The nanobody covered a patch on a DUF952 domain-containing protein from Alphaproteobacteria, made up of a loop near the N-terminus, a short helix, and the loop and strand that follow that helix.

Target sequence: MIENTPEFVYRLASAEEWRQAQETGALPRRDIDVKDGYFHLSTREQALKTARLHFAGATDLVALEIPLAAIADKVKFELAPKRGEAFPHYHGDLLSSHVRKAIRLEPNGAAFSFGGDQ

Starting nanobody: QVQLVESGGGLVQAGGSLTLSCVASGRTSSINVMGWFRQAPGKEREFVAAIIRRGVFTNYADSVKGRFTISRDDAKNTVYLQMNSLKPEETAVYYCAAMKHISMIREPENYDYWGQGTQVTVSS

Predicted starting complex, target first:
């Protein structure tokens, strides 16, 4: 049994970004991903904090659920100094086929919670 | 600590088949990835295949896709590498390796434990 390795990691995206990725086959890189050279992903708990910190006010935000095993060839957990914990970074191209499902993040004031599937 | 013991190596003619086994013992519950690497004389150790414990995901080097199959028997803590249609250039020492936390599974430097290796020789 595996207790400390997350089964899933998450990419935050707008619902429209996700729809477009399903047509093109690939998720777009943001400026920070281009600068750092990898996709920034989150664990489930990290995703809610990231949404609050960086996507406040968004009404169309989804968490794209990705099996960690599907990206294992180029994933690495690295310490983010300003957050004080390790975050999953994916060094390959993030494909729509990596995503198991899209979960709406429901706004609640400045915070978010996981809602129904998309 | 985890100990890995490979078996099943030997001499086989080109086009033939061979099955390697790797038995893991010790604190195996902490292992998330089991993989095979190989090293030919004068070359660097290269990735062959890996199996990820949760979800039964597999990953193969491009050069072996369709010919090699990695599998596992959790009850025996054993990983197998079925090698079909073997080529002379696949002559190498084959190493079993284990990784605790998933990270860049094709990179040998990320594996925490290694077996002593088993020789595979493919004659033409």
């Amino acid at each position: 049994m595996i207790e400390n390795t997350p089964e899933f990691v998450y990419r935050l995206a707008s619902a429209e970004e996700w729809r477009q990725a399903q047509e093109t086959g690939a998720l777009p890189r943001r400026d920070i991903d281009v600068k750092d050279g990898y996709f920034h992903l989150s664990t489930r708990e990290q995703a809610l904090k990231t949404a609050r910190l960086h996507f406040a006010g968004a009404t169309d935000l989804v968490a794209l659920e990705i099996p960690l095993a599907a990206i294992a060839d180029k994933v690495k957990f690295e310490l983010a100094p300003k957050r004080g914990e390790a975050f999953p970074h994916y060094h390959g191209d993030l494909l729509s086929s990596h995503v198991r499902k899209a979960i709406r993040l429901e706004p609640n004031g400045a915070a978010f919670s996981f809602g129904g599937d998309q | 600590q985890v100990q890995l013991v490979e078996s099943g190596g030997g001499l086989v003619q080109a086009g033939g088949s061979l099955t390697l086994s790797c038995v893991a013992s010790g604190r195996t519950s902490s292992i998330n990835v089991m993989g095979w690497f190989r090293q030919a004389p004068g070359k660097e150790r290269e990735f062959v295949a890996a199996i990820i414990r949760r979800g039964v995901f597999t990953n193969y080097a491009d050069s072996v896709k369709g010919r090699f199959t990695i599998s596992r028997d959790d009850a025996k803590n054993t990983v197998y590498l079925q090698m079909n249609s073997l080529k002379p250039e696949e002559t190498a020492v084959y190493y079993c390796a284990a990784m605790k936390h998933i990270s860049m599974i094709r990179e040998p430097e990320n594996y925490d434990y290694w077996g002593q290796g088993t020789q595979v020789t493919v004659s033409s």

Numbering is sequential along each chain, with no antibody scheme applied. All structures and effects were computed, and none was measured experimentally.

At the start, the binder's CDR1 hydrogen-bonded to target Thr5, and CDR2 lay against target Glu7, Pro67, Ala69 and Ala70. CDR3 paired its backbone with that of target Ala72 and Val75. Each candidate was made from the running best and compared with it.

## Candidate 1: positions 59, 102 and 105

With Asn59 to Leu in CDR2 and Ile102 to Val and Ile105 to Arg in CDR3, the binder ranked far lower than the start. No reliable pose emerged. Ile102 had rested on target Leu68 and Ala72, and Ile105 had packed against Ala72 while sharing a backbone hydrogen bond with it. Asn59 had only grazed target Asp73. Shortening one hydrophobic side chain and charging another may have weakened this nonpolar contact, but the edits were not separated.

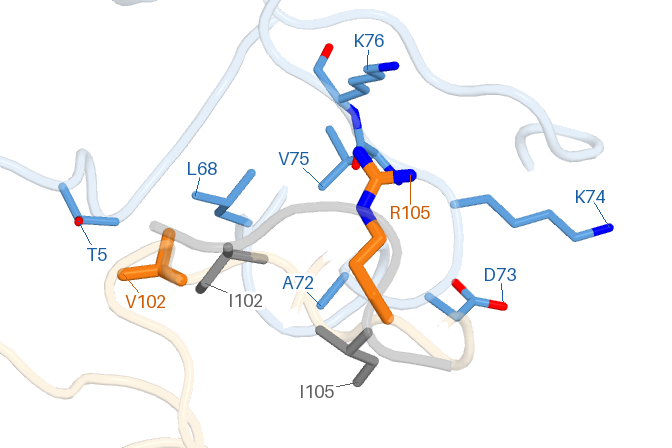
Ile102 to Val and Ile105 to Arg, overlaid on the earlier pose near target Leu68 and Ala72, with old side chains gray, new ones orange and target residues blue. Throughout, dashed lines are the polar contacts of just the one model drawn; the discussion ignores those that don't recur across predictions.

## Candidate 2: positions 29, 52 and 104

Ser29 to Thr in CDR1, Ile52 to Leu in CDR2 and Met104 to Glu in CDR3 scored far below the start. The binder could not be placed with confidence. Ser29 had made no lasting contact, and Ile52 had touched target Ala69. Met104 had bonded backbone to backbone with target Ala72 and Val75 and lain against Lys74, Lys76 and His91. Even near lysines, glutamate may be a poor substitute for methionine's nonpolar surface, though the other edits could have contributed.

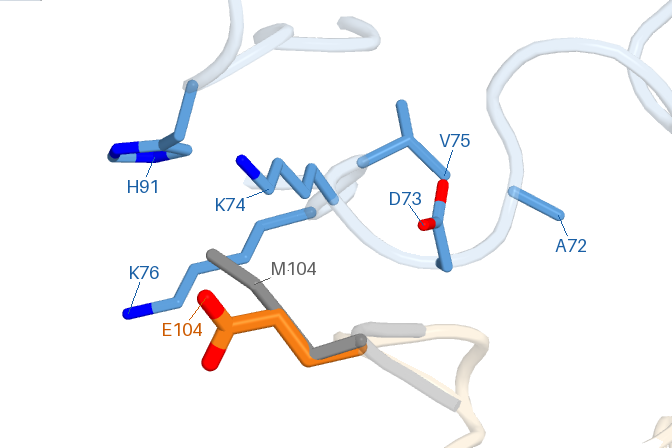
Met104 to Glu beside target Lys74, Lys76 and His91.

## Candidate 3: positions 32, 52, 57 and 101

The combination of Asn32 to Gln, Ile52 to Phe, Phe57 to Tyr and His101 to Asn was predicted to bind better and became the running best. In CDR1, the longer Gln32 kept the hydrogen bond to target Thr5 and added one to its backbone. In CDR3, Asn101 packed on Thr5 and bonded to its backbone, where histidine had hardly reached it. Phe52 extended from target Ala69 to Ala72, while Tyr57 kept Pro67 and Ala69 but left Ala70.

Amides suit the exposed polar groups of a loop, and small alanines leave room for a ring. Either could have helped.

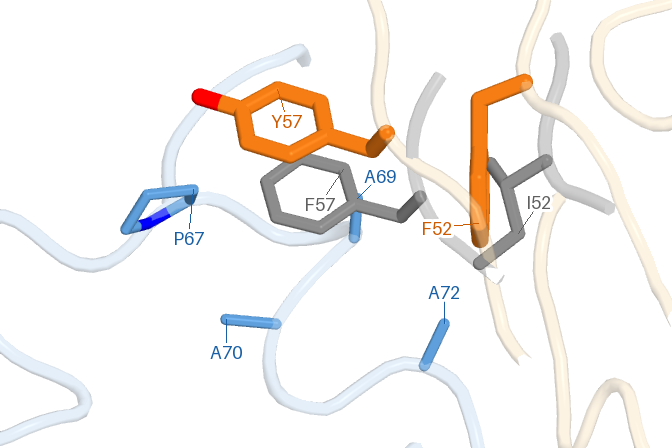
Phe57 to Tyr and Ile52 to Phe over target Pro67, Ala69, Ala70 and Ala72.

## Candidate 4: positions 32, 52, 54 and 107

Gln32 to Asn, Phe52 to Gly, Arg54 to Lys and Glu107 to Gln together ranked far lower than candidate 3. No dependable pose was found. Glycine removed the ring that had covered target Ala69 and Ala72, a plausible cause. The edits also shortened the amide that bonded to target Thr5 and replaced the arginine lying against Glu7. Glu107, in CDR3, had had no regular partner.

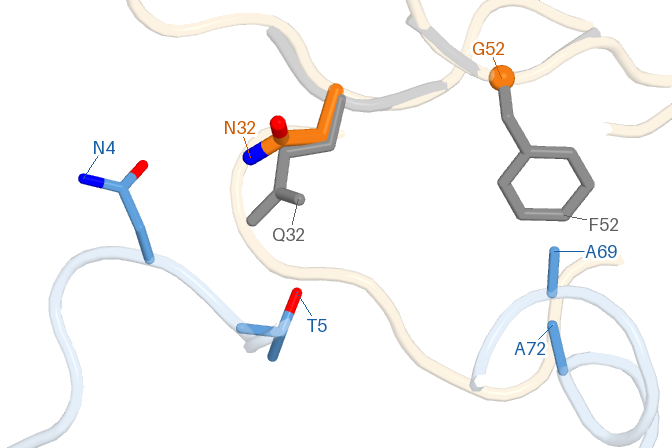
Gln32 to Asn and Phe52 to Gly, overlaid on the earlier pose near target Thr5, Ala69 and Ala72.

## Candidate 5: positions 52, 102, 103 and 106

Phe52 to Leu, with Ile102 to Gly, Ser103 to Ala and Arg106 to Tyr in CDR3, was predicted to diminish binding sharply. The placement became uncertain. Phe52 and Ile102 had both covered target Ala72, and Ile102 had also packed on Thr5 and Leu68. Ser103 had only brushed the target, and Arg106 had lain against its Asp73. Glycine at 102 probably left a gap and loosened the loop, although no edit was tested alone.

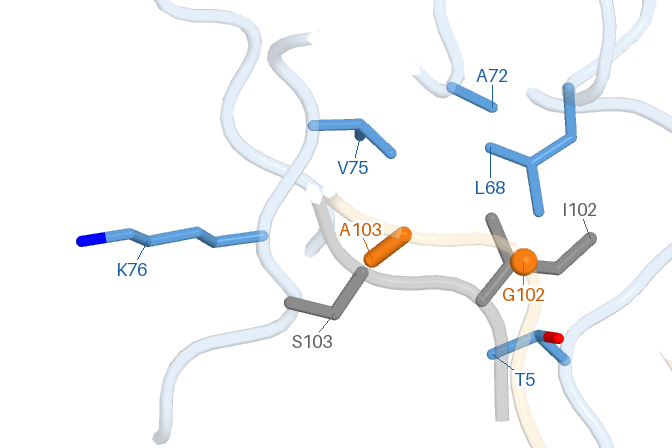
Ile102 to Gly and Ser103 to Ala, overlaid on the earlier pose near target Thr5, Leu68 and Ala72.

## Candidate 6: position 101

On its own, Asn101 to Trp scored far below the running best. Asparagine had fitted against target Thr5 and bonded to its backbone, whereas tryptophan gave no trustworthy pose. Since histidine had been accommodated at the start, the larger indole was probably too bulky beside the N-terminal loop.

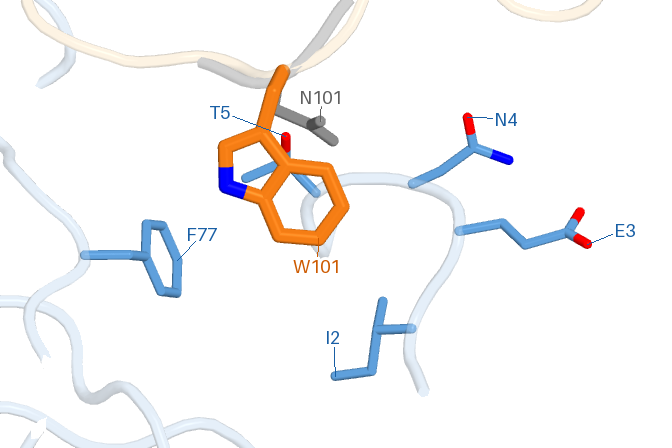
Asn101 to Trp beside target Asn4, Thr5 and Phe77.

## Candidate 7: positions 59, 105 and 106

Asn59 to Arg, Ile105 to Leu and Arg106 to Phe ranked higher than candidate 3, and all three were carried forward. Where asparagine had just grazed target Asp73, Arg59 formed a salt bridge with it and hydrogen-bonded to the backbone of Ala69 and Ala70. Leu105 preserved the packing and backbone bond at target Ala72, and Phe106 still lay on Asp73. Elsewhere, Tyr57 reached target Glu7, and Gln32 lost hydrogen bonding to Thr5.

A long cationic side chain suits an acid next to the free carbonyls at a helix end. Arg59 was thus the likeliest contributor, though it was never added alone.

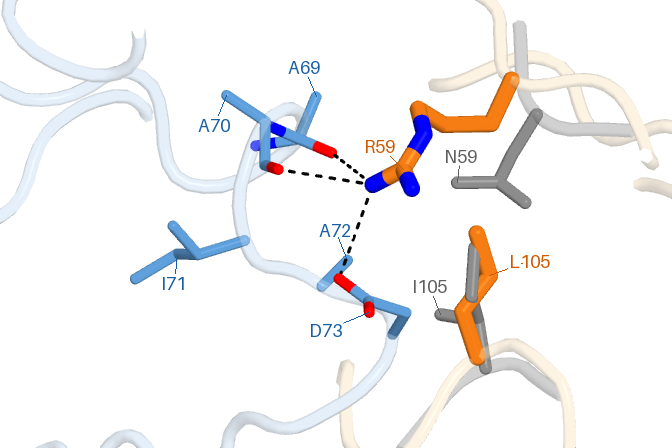
Asn59 to Arg and Ile105 to Leu near target Ala69, Ala70, Ala72 and Asp73.

## Candidate 8: positions 32, 59 and 103

A binder carrying Gln32 to Ser, Arg59 to Leu and Ser103 to Arg was predicted to bind far worse than candidate 7. It had no well-defined pose. Leucine could supply neither the salt bridge to target Asp73 nor the bonds to the helix backbone. Serine may also have fallen short of target Thr5, and arginine at 103 may have crowded Ala72, Val75 and Lys76.

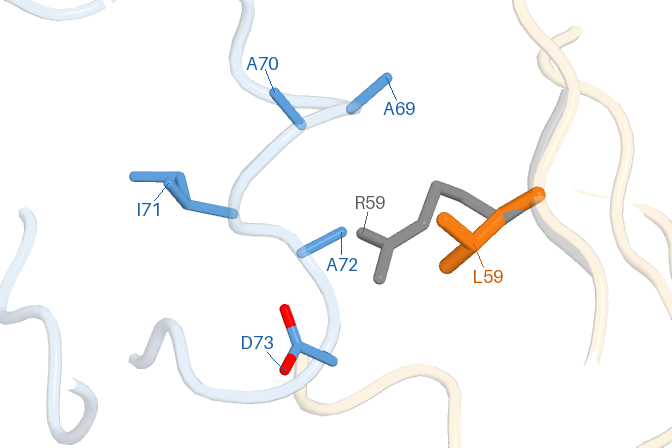
Arg59 to Leu, overlaid on the earlier pose near target Ala69, Ala70 and Asp73.

## Candidate 9: position 52

Phe52 to Tyr ranked far lower than the running best. One added hydroxyl was enough to leave the pose unresolved. Phenylalanine had sat on the methyl groups of target Ala69 and Ala72, so the hydroxyl may have clashed or been buried without a partner.

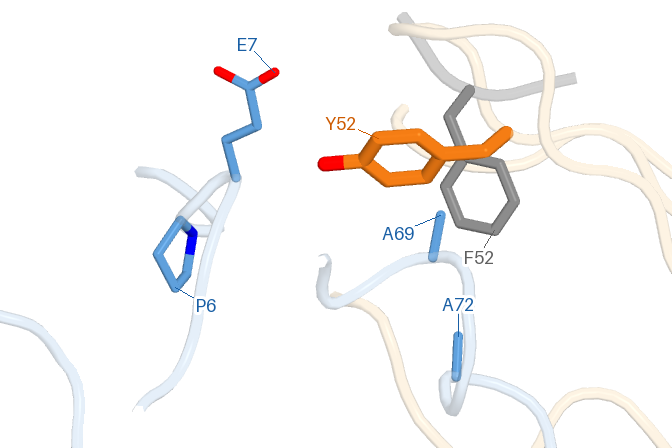
Phe52 to Tyr near target Glu7, Ala69 and Ala72.

## Candidate 10: positions 54, 55 and 102

Making Arg54 to Gln, Gly55 to Leu and Ile102 to Leu put the score far below that of candidate 7. No convincing complex was modelled. Arg54 had bonded to the backbone of target Thr5 and packed on Glu7, which Gly55 had skimmed. Ile102 had fitted among target Thr5, Leu68 and Ala72. Lost charge near the glutamate, added bulk in CDR2 or altered branching at 102 could each have been responsible.

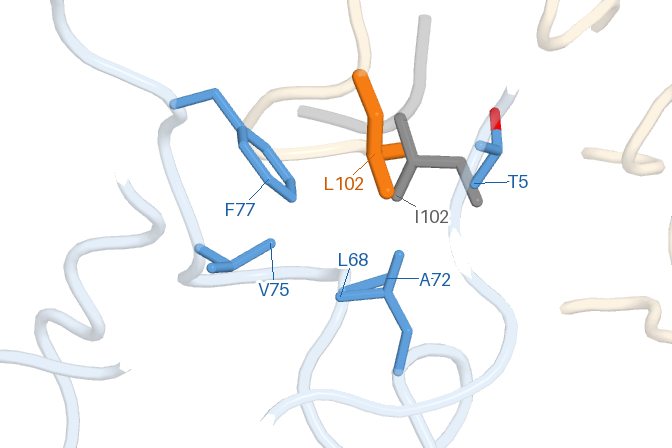
Ile102 to Leu among target Thr5, Leu68 and Ala72.

## Candidate 11: position 104

The single edit Met104 to Ile was predicted to diminish binding greatly. Isoleucine is also hydrophobic, yet it yielded no reliable pose. Methionine's flexible, unbranched chain had lain along target Lys74, Lys76 and His91. Branching next to the backbone may have spoiled that fit or the pairing with Ala72 and Val75. Together with the earlier glutamate, this suggested a need for both nonpolar character and a slender shape.

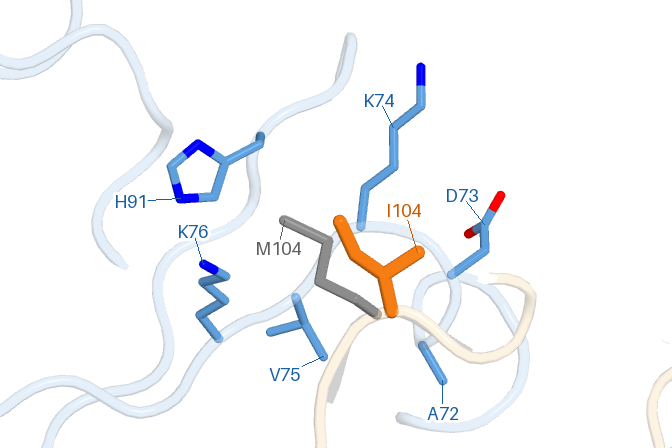
Met104 to Ile beside target Lys74, Val75, Lys76 and His91.

## Candidate 12: position 53

Arg53 to Tyr, in CDR2, scored above candidate 7 and became the running best. Neither side chain touched the target consistently. Nearby, Gln32 regained hydrogen bonds to target Thr5, including its backbone, and Asn101 gained one to the backbone of Asn4, while Ile102 stopped packing on Thr5. Tyrosine may have helped position the binder's loops, but no direct contact explained the gain.

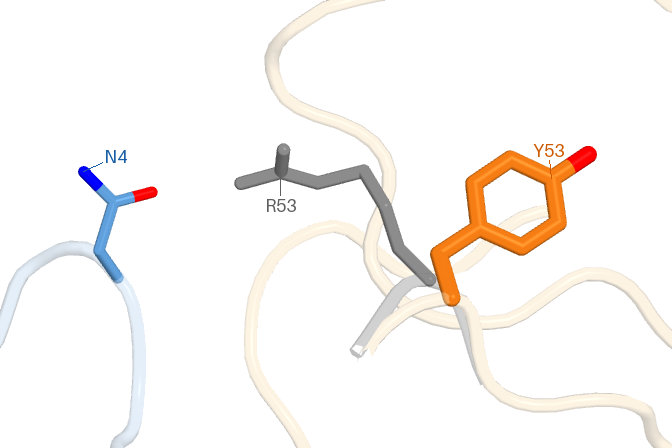
Arg53 to Tyr, shown with target Asn4.

## Candidate 13: positions 55, 59 and 106

With Gly55 to Ser, Arg59 to His and Phe106 to Leu, the design ranked far lower than candidate 12. The shorter His59 kept a bond to the backbone of target Ala69 but lost the one to Ala70 and the salt bridge to Asp73. Leu106 also left Asp73, and Ser55 grazed Ala69 instead of Glu7. Arg54 came off target Glu7, and Met104 lost its backbone bond to Ala72. New packing by Tyr57 on Ala70 and Leu105 on Asp73 apparently did not compensate.

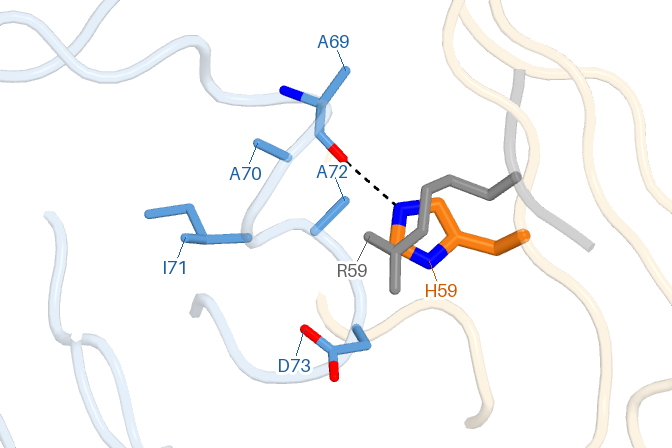
Arg59 to His near target Ala69, Ala70 and Asp73.

## Candidate 14: position 57

Tyr57 to Trp was predicted to bind much worse than the running best. The larger ring kept target Pro67 and Ala69 and added Glu7. However, Arg59 lost its bond to the backbone of target Ala70, and Asn101 its bond to that of Asn4. The extra bulk may have shifted the binder enough to trade hydrogen bonds for packing.

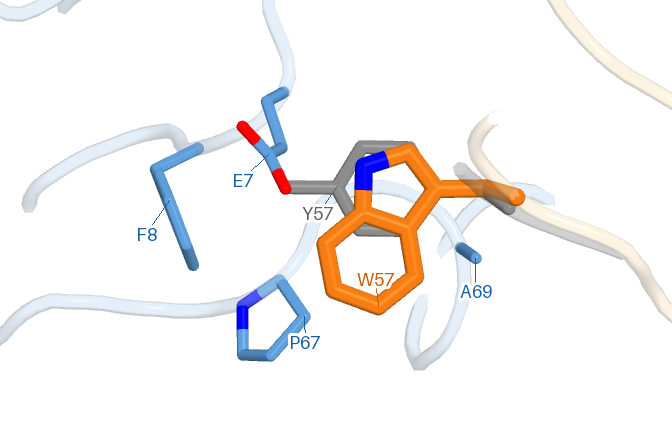
Tyr57 to Trp near target Glu7, Pro67 and Ala69, with the old binder overlaid on the new pose.

## Candidate 15: position 55

Gly55 to Ala scored below the running best. Glycine had skimmed target Glu7, while alanine lightly touched Ala69. Tyr57 gained packing on target Ala70, and Arg59 lost its bond to that residue's backbone, as in the serine-bearing candidate 13. This CDR2 turn may need glycine's conformational freedom.

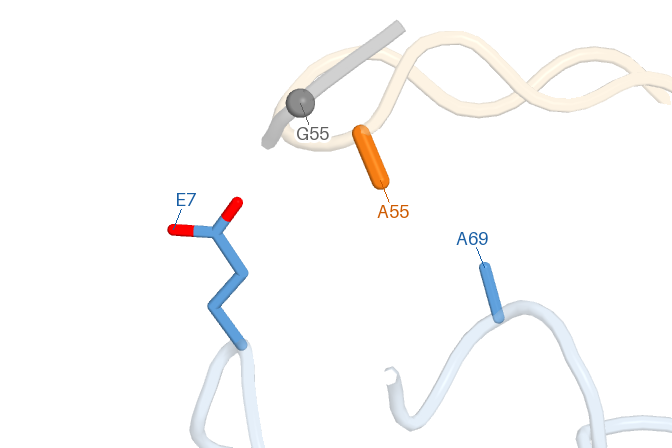
Gly55 to Ala near target Glu7 and Ala69.

## Final design and target preferences

Candidate 12 was the overall best. It ranked far higher than the start and had a confidently predicted interface. It carried Gln32, Phe52, Tyr53, Tyr57, Arg59, Asn101, Leu105 and Phe106.

Final nanobody: QVQLVESGGGLVQAGGSLTLSCVASGRTSSIQVMGWFRQAPGKEREFVAAIFYRGVYTRYADSVKGRFTISRDDAKNTVYLQMNSLKPEETAVYYCAAMKNISMLFEPENYDYWGQGTQVTVSS

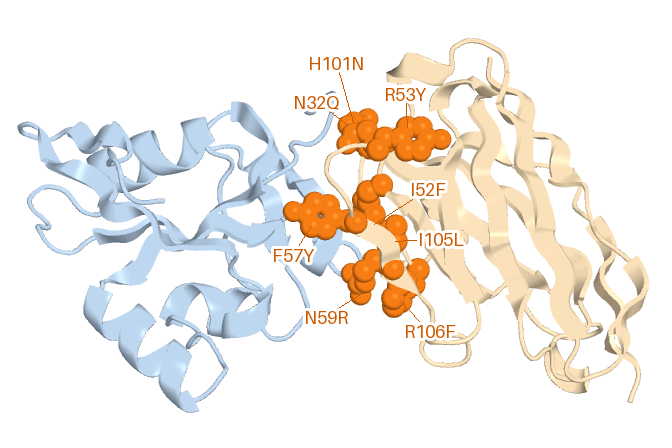
The final complex, with the target pale blue, the binder pale orange and side chains that differ from the start as orange spheres.

At the target's N-terminal loop, the predictions favored hydrogen-bonding side chains: Gln32, Arg54 and Asn101, supported indirectly by Tyr53. Over target Pro67 to Ala72, they favored close packing by Phe52, Tyr57, Ile102 and Leu105. At the helix end, they favored Arg59 linking the backbone to target Asp73, with Phe106 alongside. Along the following strand, they favored the flexible Met104, paired backbone to backbone with the target. Several of these preferences rested only on grouped edits.

The clearest things to avoid, each tested alone, were a hydroxyl on the ring at binder position 52, tryptophan at 57 or 101, isoleucine's branching at 104 and even a methyl group in place of Gly55.